The target is ParE, a plasmid stabilization system protein from Caulobacteraceae: MPLAPLDLIYRREAVADLDNLFEYIAADRPRAAERFLLEIKRACEGLRWFPMIGRQLDPADDRVRVLTVRRRAAIKFFVHEGAVHILGISYWGRDLAAFFEGRQP

The starting design is an 82-residue minibinder: HLTPEEELHEANKKIFKKLIKDMIKTLMRFFFDNPNDGVSEEEHKQELKDLVKGMIRSAIDLYPEYSEEEIRQMFKEVLAEL

Modelled complex:
Amino acid sequence: MPLAPLDLIYRREAVADLDNLFEYIAADRPRAAERFLLEIKRACEGLRWFPMIGRQLDPADDRVRVLTVRRRAAIKFFVHEGAVHILGISYWGRDLAAFFEGRQP
Amino acid sequence: HLTPEEELHEANKKIFKKLIKDMIKTLMRFFFDNPNDGVSEEEHKQELKDLVKGMIRSAIDLYPEYSEEEIRQMFKEVLAEL
Repeated sequence: MPLAPLDLIYRREAVADLDNLFEYIAADRPRAAERFLLEIKRACEGLRWFPMIGRQLDPADDRVRVLTVRRRAAIKFFVHEGAVHILGISYWGRDLAAFFEGRQP
Repeated sequence: HLTPEEELHEANKKIFKKLIKDMIKTLMRFFFDNPNDGVSEEEHKQELKDLVKGMIRSAIDLYPEYSEEEIRQMFKEVLAEL
């Protein structure tokens, strides 16, 4: 039986986060912005195979996790019905709880 | 002589090990891309260990065609190659 990854769904807010992140970095370092977005997308593609990485964001909801890279980015996601949903992406040391507030499954 | 089922199992293990390796390399770039980030080498190693533990948990939960022992061995082999 062939290996099958979960589906990957970028929520609308996460797409906007990626656009904003690109514009922020690319103002000074356009090649670095391109590389960083590719690395984020590769990490999200990896979540299709390894969704249990990162930490639980809410102790009461074991589905919602954050993959945090401390001085780079945080990816908030959850698994539902065979798919990883990317809820949001923050950059550069932001308060993750405040940044992701209101971005529920 | 391997059976066709055993050959498929071994081929799938090779594919899975490559996925493991590619993901670990991606995560390492996240943690080591900025040499002036103020994070010690020991702290980086611990963060990577925690991420690898999550990858192992994912593999155990999502790929029951592999035993836990097989999964842990695959990760050990990949980490030795890095």

Two binder helices and their adjoining loops cover the site. On the target, it runs from a largely hydrophobic patch (L3, W49, F50, P51, M52 and I53), along a helix bearing F36, E39, R42 and A43, to V69 and the basic stretch R70, R71 and R72.

All structures and binding effects described here are computed predictions, not measurements. Each variant makes replacements in the working design, the best binder so far.

## Variant 1: D37E+G54L

Q: Does D37E+G54L weaken predicted binding?

A: Yes, it does. Binder loop position 37 only grazes target R71 with either acid. In helix 2, G54 lies at the edge of target M52 and I53, whereas leucine rests against I53. That added contact does not explain the loss, and neither replacement can be blamed alone.

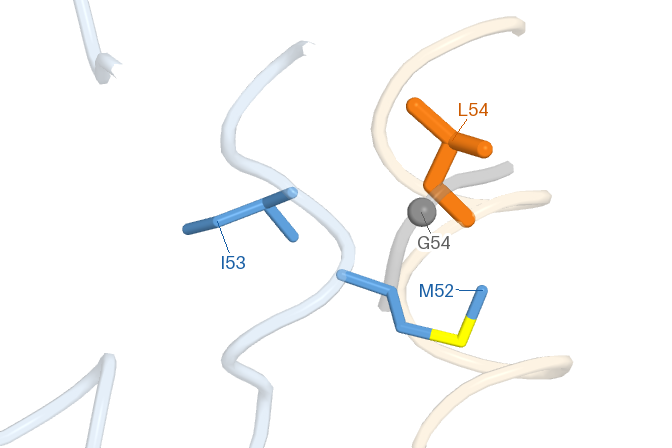
G54L beside target M52 and I53, with the old residue in gray, the new one in orange and target residues in blue. Throughout, dashed lines are the polar contacts of just the one model drawn; the text counts only contacts that most of the models share.

## Variant 2: L19A

Q: Would the L19A variant be a stronger or a weaker candidate for binding?

A: Far stronger, the prediction says, and it becomes the working design. In helix 1, leucine contacts target W49, while alanine meets both W49 and F50. Binder L8 and N12 also gain contacts with the target's first three residues, although binder F30 leaves target A43 and binder R57 leaves target M52. The smaller side chain probably lets the helix settle closer to the aromatic pair.

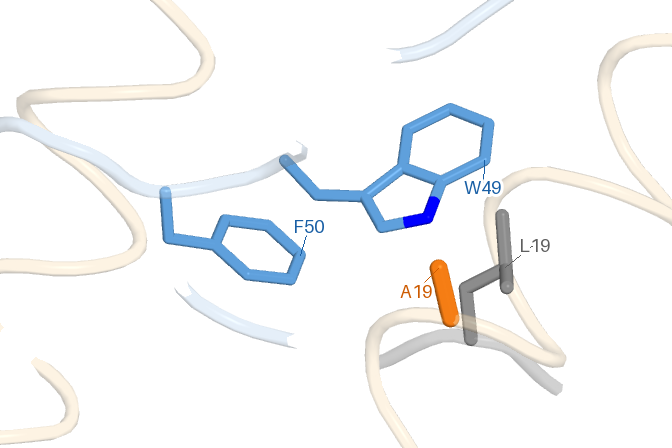
L19A with target W49 and F50.

## Variant 3: S58F+Y63W

Q: What does S58F+Y63W do to the modelled interaction?

A: It loosens it greatly. In helix 2, S58 touches target F50 and M52 and hydrogen-bonds to the M52 backbone. Phenylalanine adds contact with target P51 but cannot make that bond. Binder loop position 63 keeps target L3 and W49, while binder A19 and I20 lose target F50. The missing bond and extra bulk are plausible causes, but the replacements are not tested separately.

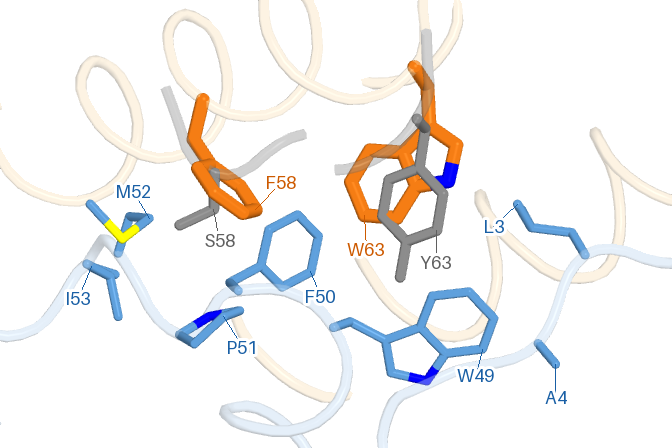
S58F+Y63W with target L3, W49, F50, P51 and M52.

## Variant 4: N34Q+M55F

Q: Is complex formation favoured or disfavoured by N34Q+M55F?

A: Strongly disfavoured, by prediction. Binder loop residue N34 has no lasting partner, whereas glutamine reaches target R72 and hydrogen-bonds to it. Position 55 in helix 2 contacts target F50 and I53 with either side chain, but binder S58 now loses F50. This pair alone cannot show which replacement is costly.

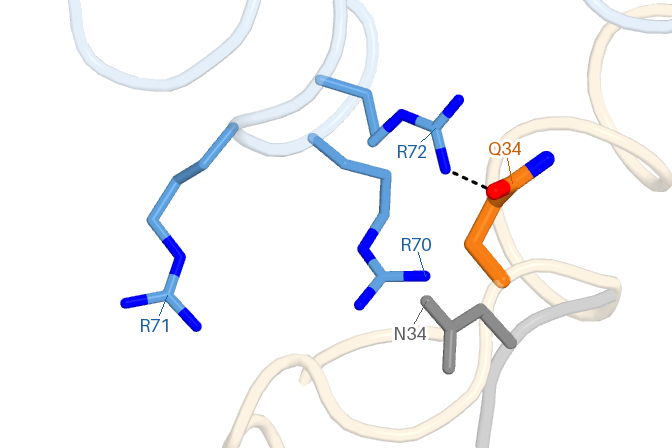
N34Q with target R70, R71 and R72.

## Variant 5: F30E+L62Y

Q: Gain, loss or no change from F30E+L62Y?

A: No change in predicted binding. In helix 1, F30 lies against target F36, E39, I40, V69 and R72; glutamate trades these for a salt bridge to target R70. In helix 2, tyrosine extends position 62 from target P51 to L6 and M52 as well. The effects may cancel, or both may be small. Neither replacement is kept.

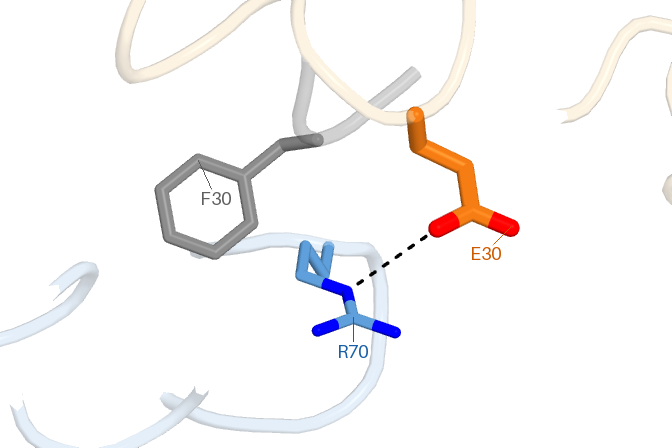
F30E with target R70, the old binder laid onto the new pose.

## Variant 6: M55F

Q: Would M55F be considered an affinity-maturing change?

A: No, it sharply erodes predicted affinity, so it could account for the loss in variant 4 by itself. Phenylalanine keeps methionine's partners, target F50 and I53, but their surroundings shift: binder A59 and Y63 gain F50, binder S58 again loses it, and binder F16 loses target W49. A rigid ring seems to fit poorly where flexible methionine can adapt.

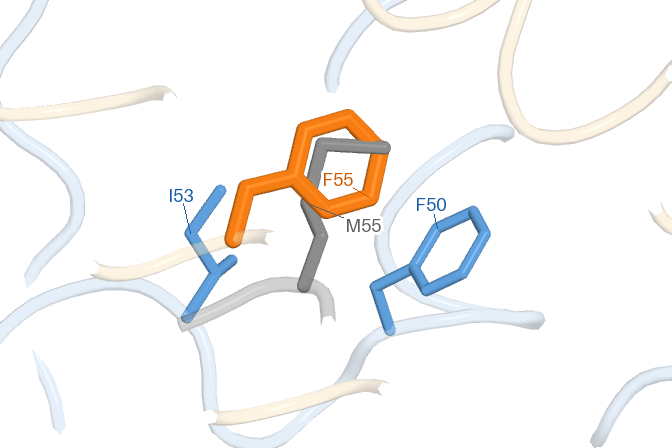
M55F with target F50 and I53.

## Variant 7: E47Y

Q: Does E47Y weaken binding?

A: No, predicted binding looks unaffected. In helix 2, E47 only brushes target R70. Tyrosine lies against target T68 and hydrogen-bonds to its backbone, perhaps merely repaying the cost of displacing water. The working design keeps E47.

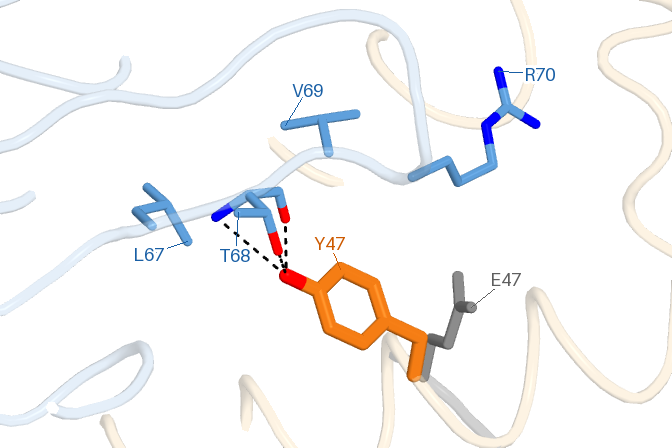
E47Y with target L67, T68, V69 and R70.

## Variant 8: D61L

Q: Would D61L make a stronger or a weaker candidate?

A: Neither; it is predicted to be equivalent and is set aside. Leucine turns a marginal contact between helix 2 and target M52 into hydrophobic packing, which apparently adds little here.

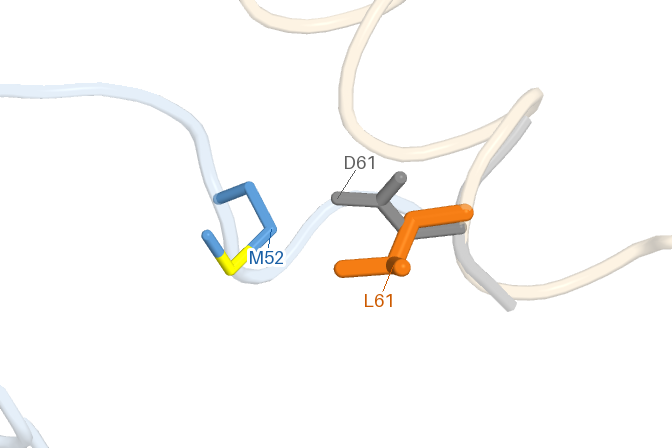
D61L with target M52.

## Variant 9: V39A

Q: What does V39A do to the interaction?

A: Nothing notable; the modelled interaction holds. Binder loop residue V39 scarcely reaches target R71, and alanine has no regular partner, so there is probably little to lose. Valine stays.

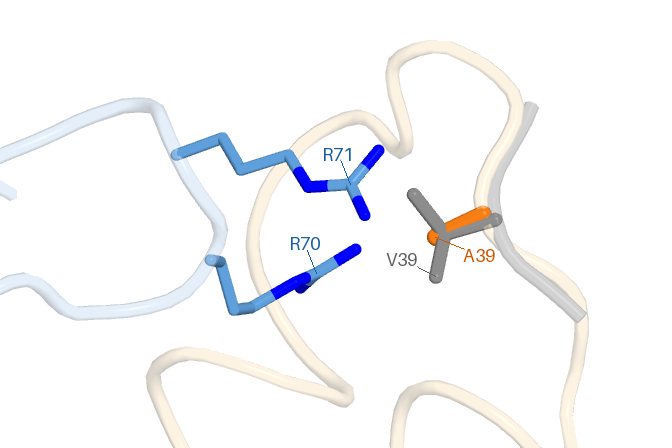
V39A with target R70 and R71.

## Variant 10: L8W

Q: Is complex formation favoured or disfavoured by L8W?

A: Neither; formation is expected to be unaffected. Early in helix 1, L8 touches target M1, and tryptophan also covers target P2. Chain ends are often mobile, which may limit the value of covering more of this one. Leucine stays.

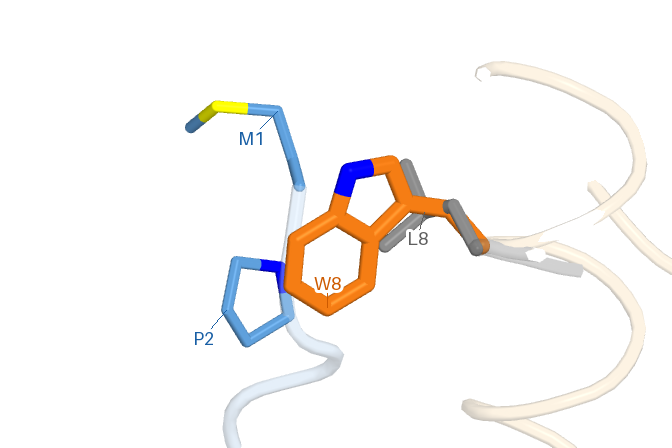
L8W with target M1 and P2.

## Variant 11: V39E

Q: Gain, loss or no change from V39E?

A: No change is predicted, and the replacement is dropped. An acid near target R70 and R71 could form a salt bridge, but this glutamate loses valine's light contact with R71 and finds no stable partner. Nearby opposite charges need not pair.

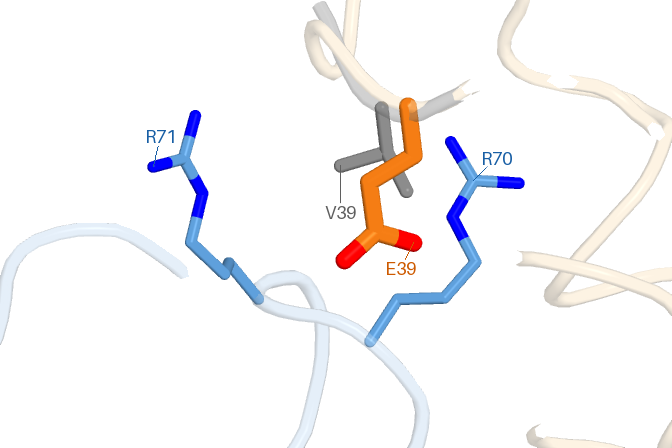
V39E with target R70 and R71.

## Variant 12: F31I+L62Y

Q: Would F31I+L62Y count as affinity maturation?

A: Yes, it matures predicted affinity, and both replacements enter the working design. In helix 1, F31 contacts target V69 and R70, whereas isoleucine just skims V69. Its neighbour F30 gains target A43 and a backbone hydrogen bond to target R72. Binder Y62 spans target L6, P51 and M52, where leucine meets only P51. Binder A19 loses target F50, and binder L51 loses target I53.

Broader coverage by tyrosine and better seating of F30 may both help. Neither replacement is tested alone, and L62Y brings no net gain alongside F30E, so the credit belongs to the pair.

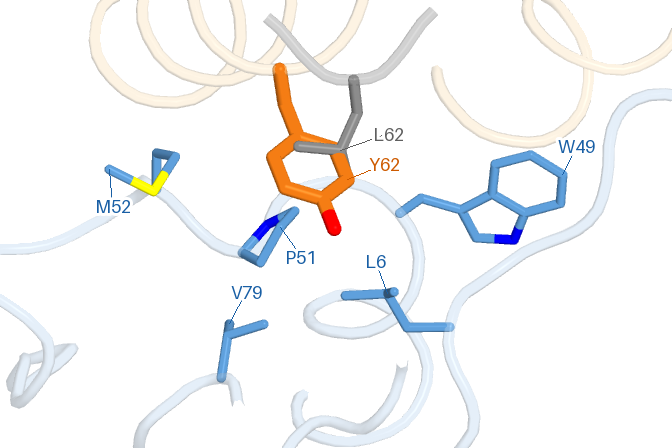
L62Y with target L6, W49, P51, M52 and V79.

## Variant 13: G54Y+S58P

Q: Does G54Y+S58P weaken predicted binding?

A: Yes, it does. Binder G54 lightly touches target I53, and tyrosine finds no consistent contact. Proline at 58 keeps target M52 but gives up target F50 and the hydrogen bond to the M52 backbone; it may also distort helix 2. Binder Y62 loses target L6. As in variant 3, losing serine accompanies a decline, though again with a second replacement present.

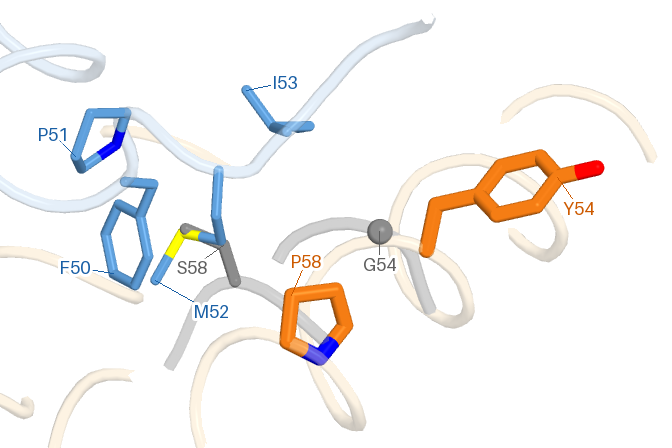
G54Y+S58P with target F50, P51, M52 and I53.

## Variant 14: F30Q+D61K

Q: Would F30Q+D61K be a stronger or a weaker candidate?

A: Neither; its computed binding seems equivalent, and it is not kept. Glutamine gives up the ring's contacts with target F36, I40, A43 and R72, but keeps target V69, adds R70 and hydrogen-bonds to the backbone of target E39. Binder D33 and E47 form new polar links to target R70 and R71 respectively, which may compensate. Binder K61 reaches target M52, where aspartate has no lasting contact.

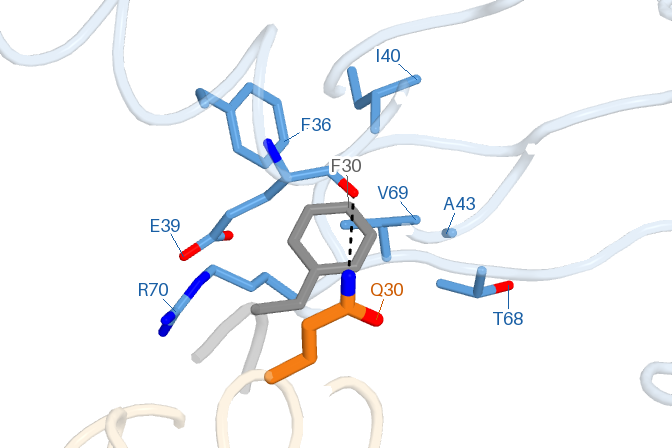
F30Q with target F36, E39, I40, A43, V69 and R70.

## Variant 15: F30Q

Q: What does F30Q alone do to the interaction?

A: Nothing notable; the predicted interaction holds. Glutamine makes the same exchange of contacts, and the same links from binder D33 and E47 appear. This region seems to accept either aromatic packing or a polar network, and D61K apparently contributes little to variant 14. The working design keeps F30.

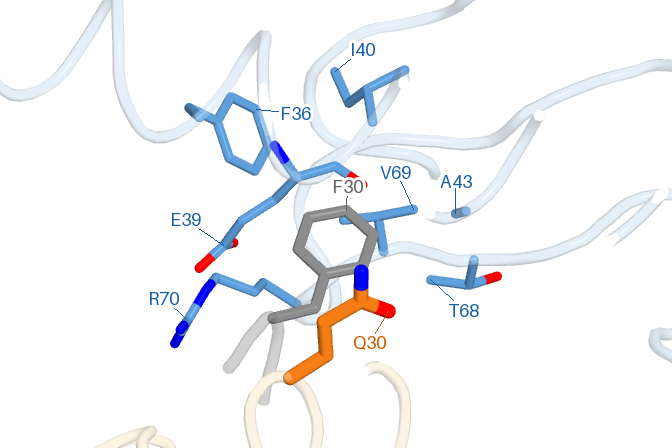
F30Q beside target F36, E39, I40, A43, V69 and R70.

## Variant 16: H44K

Q: Is complex formation favoured or disfavoured by H44K?

A: Neither, according to the prediction. Position 44 in helix 2 has no persistent target contact with either side chain. Binder F30 loses target A43 and binder N34 loses target R72, at no evident cost. Histidine stays.

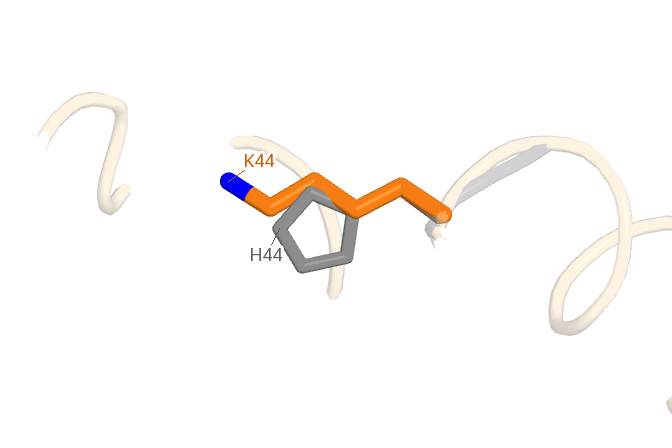
H44K, with no target residue close enough to be drawn.

## Variant 17: F16L

Q: Gain, loss or no change from F16L?

A: No change in computed binding. In helix 1, F16 contacts target L3, W49 and F50. Leucine loses W49 but keeps the others, while binder A19 and A59 gain F50. A smaller hydrophobic side chain seems sufficient, though F16 is retained.

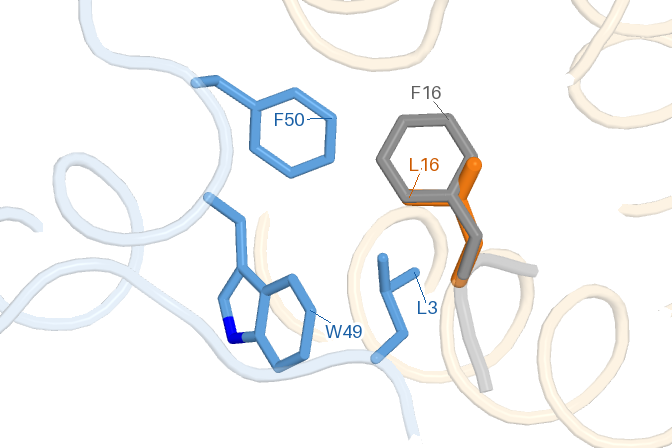
F16L with target L3, W49 and F50.

## Variant 18: I20F+D33H

Q: Would I20F+D33H be considered affinity-maturing?

A: No, it erodes predicted affinity. Both positions lie in helix 1. Histidine removes the like-charge pairing of D33 with target E39, hydrogen-bonds to that residue and touches target R72, all of which looks helpful. Position 20 contacts target F50 before and after, while binder F16 loses target W49. Crowding by the new ring is a possible cause, but I20F is not tested alone.

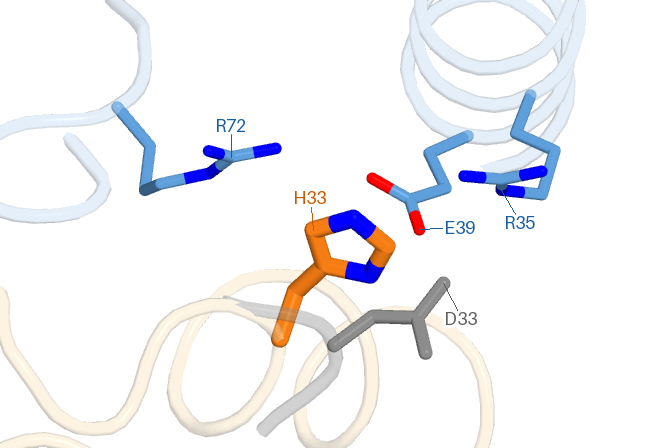
D33H with target R35, E39 and R72.

## The final design

The best design is variant 12, which carries L19A+F31I+L62Y. Its predicted binding is far better than that of the start, and its interface is modelled with confidence.

Final sequence: HLTPEEELHEANKKIFKKAIKDMIKTLMRFIFDNPNDGVSEEEHKQELKDLVKGMIRSAIDYYPEYSEEEIRQMFKEVLAEL

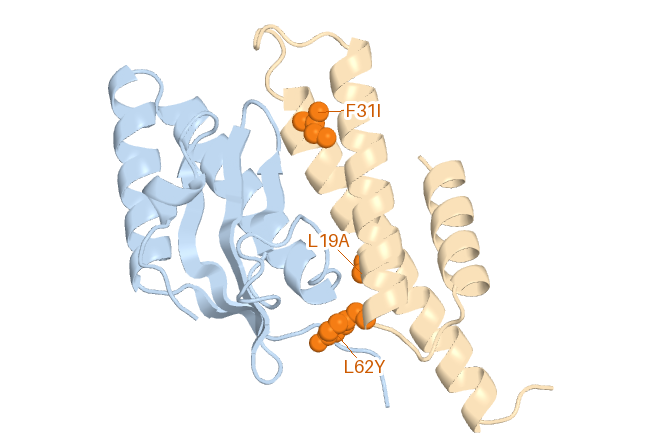
The final complex, with the target in pale blue, the binder in pale orange and side chains that differ from the start as orange spheres.

## What ParE wants from a binder

The predictions favour a close, uncrowded fit around target W49, F50 and M52. The clearest evidence is for small alanine over leucine at binder position 19 and flexible methionine over phenylalanine at 55. Paired replacements also support keeping binder I20 and S58, with serine's hydrogen bond to the target backbone, and combining I31 with Y62. Position 16 accepts either phenylalanine or leucine. Binder N12, M23 and Y63 complete this side of the interface, though none is tested alone.

Toward the target's arginines, the predictions are more permissive: binder position 30 takes phenylalanine or glutamine, and 39 takes valine, alanine or glutamate. Extra contacts from binder positions 8, 47 and 61 bring no expected gain.

Avoid M55F, and be wary of added bulk at binder positions 19, 20, 54, 58 and 63, or proline at 58. Around the hydrophobic patch, predicted binding appears to depend more on fit than on adding hydrophobic surface.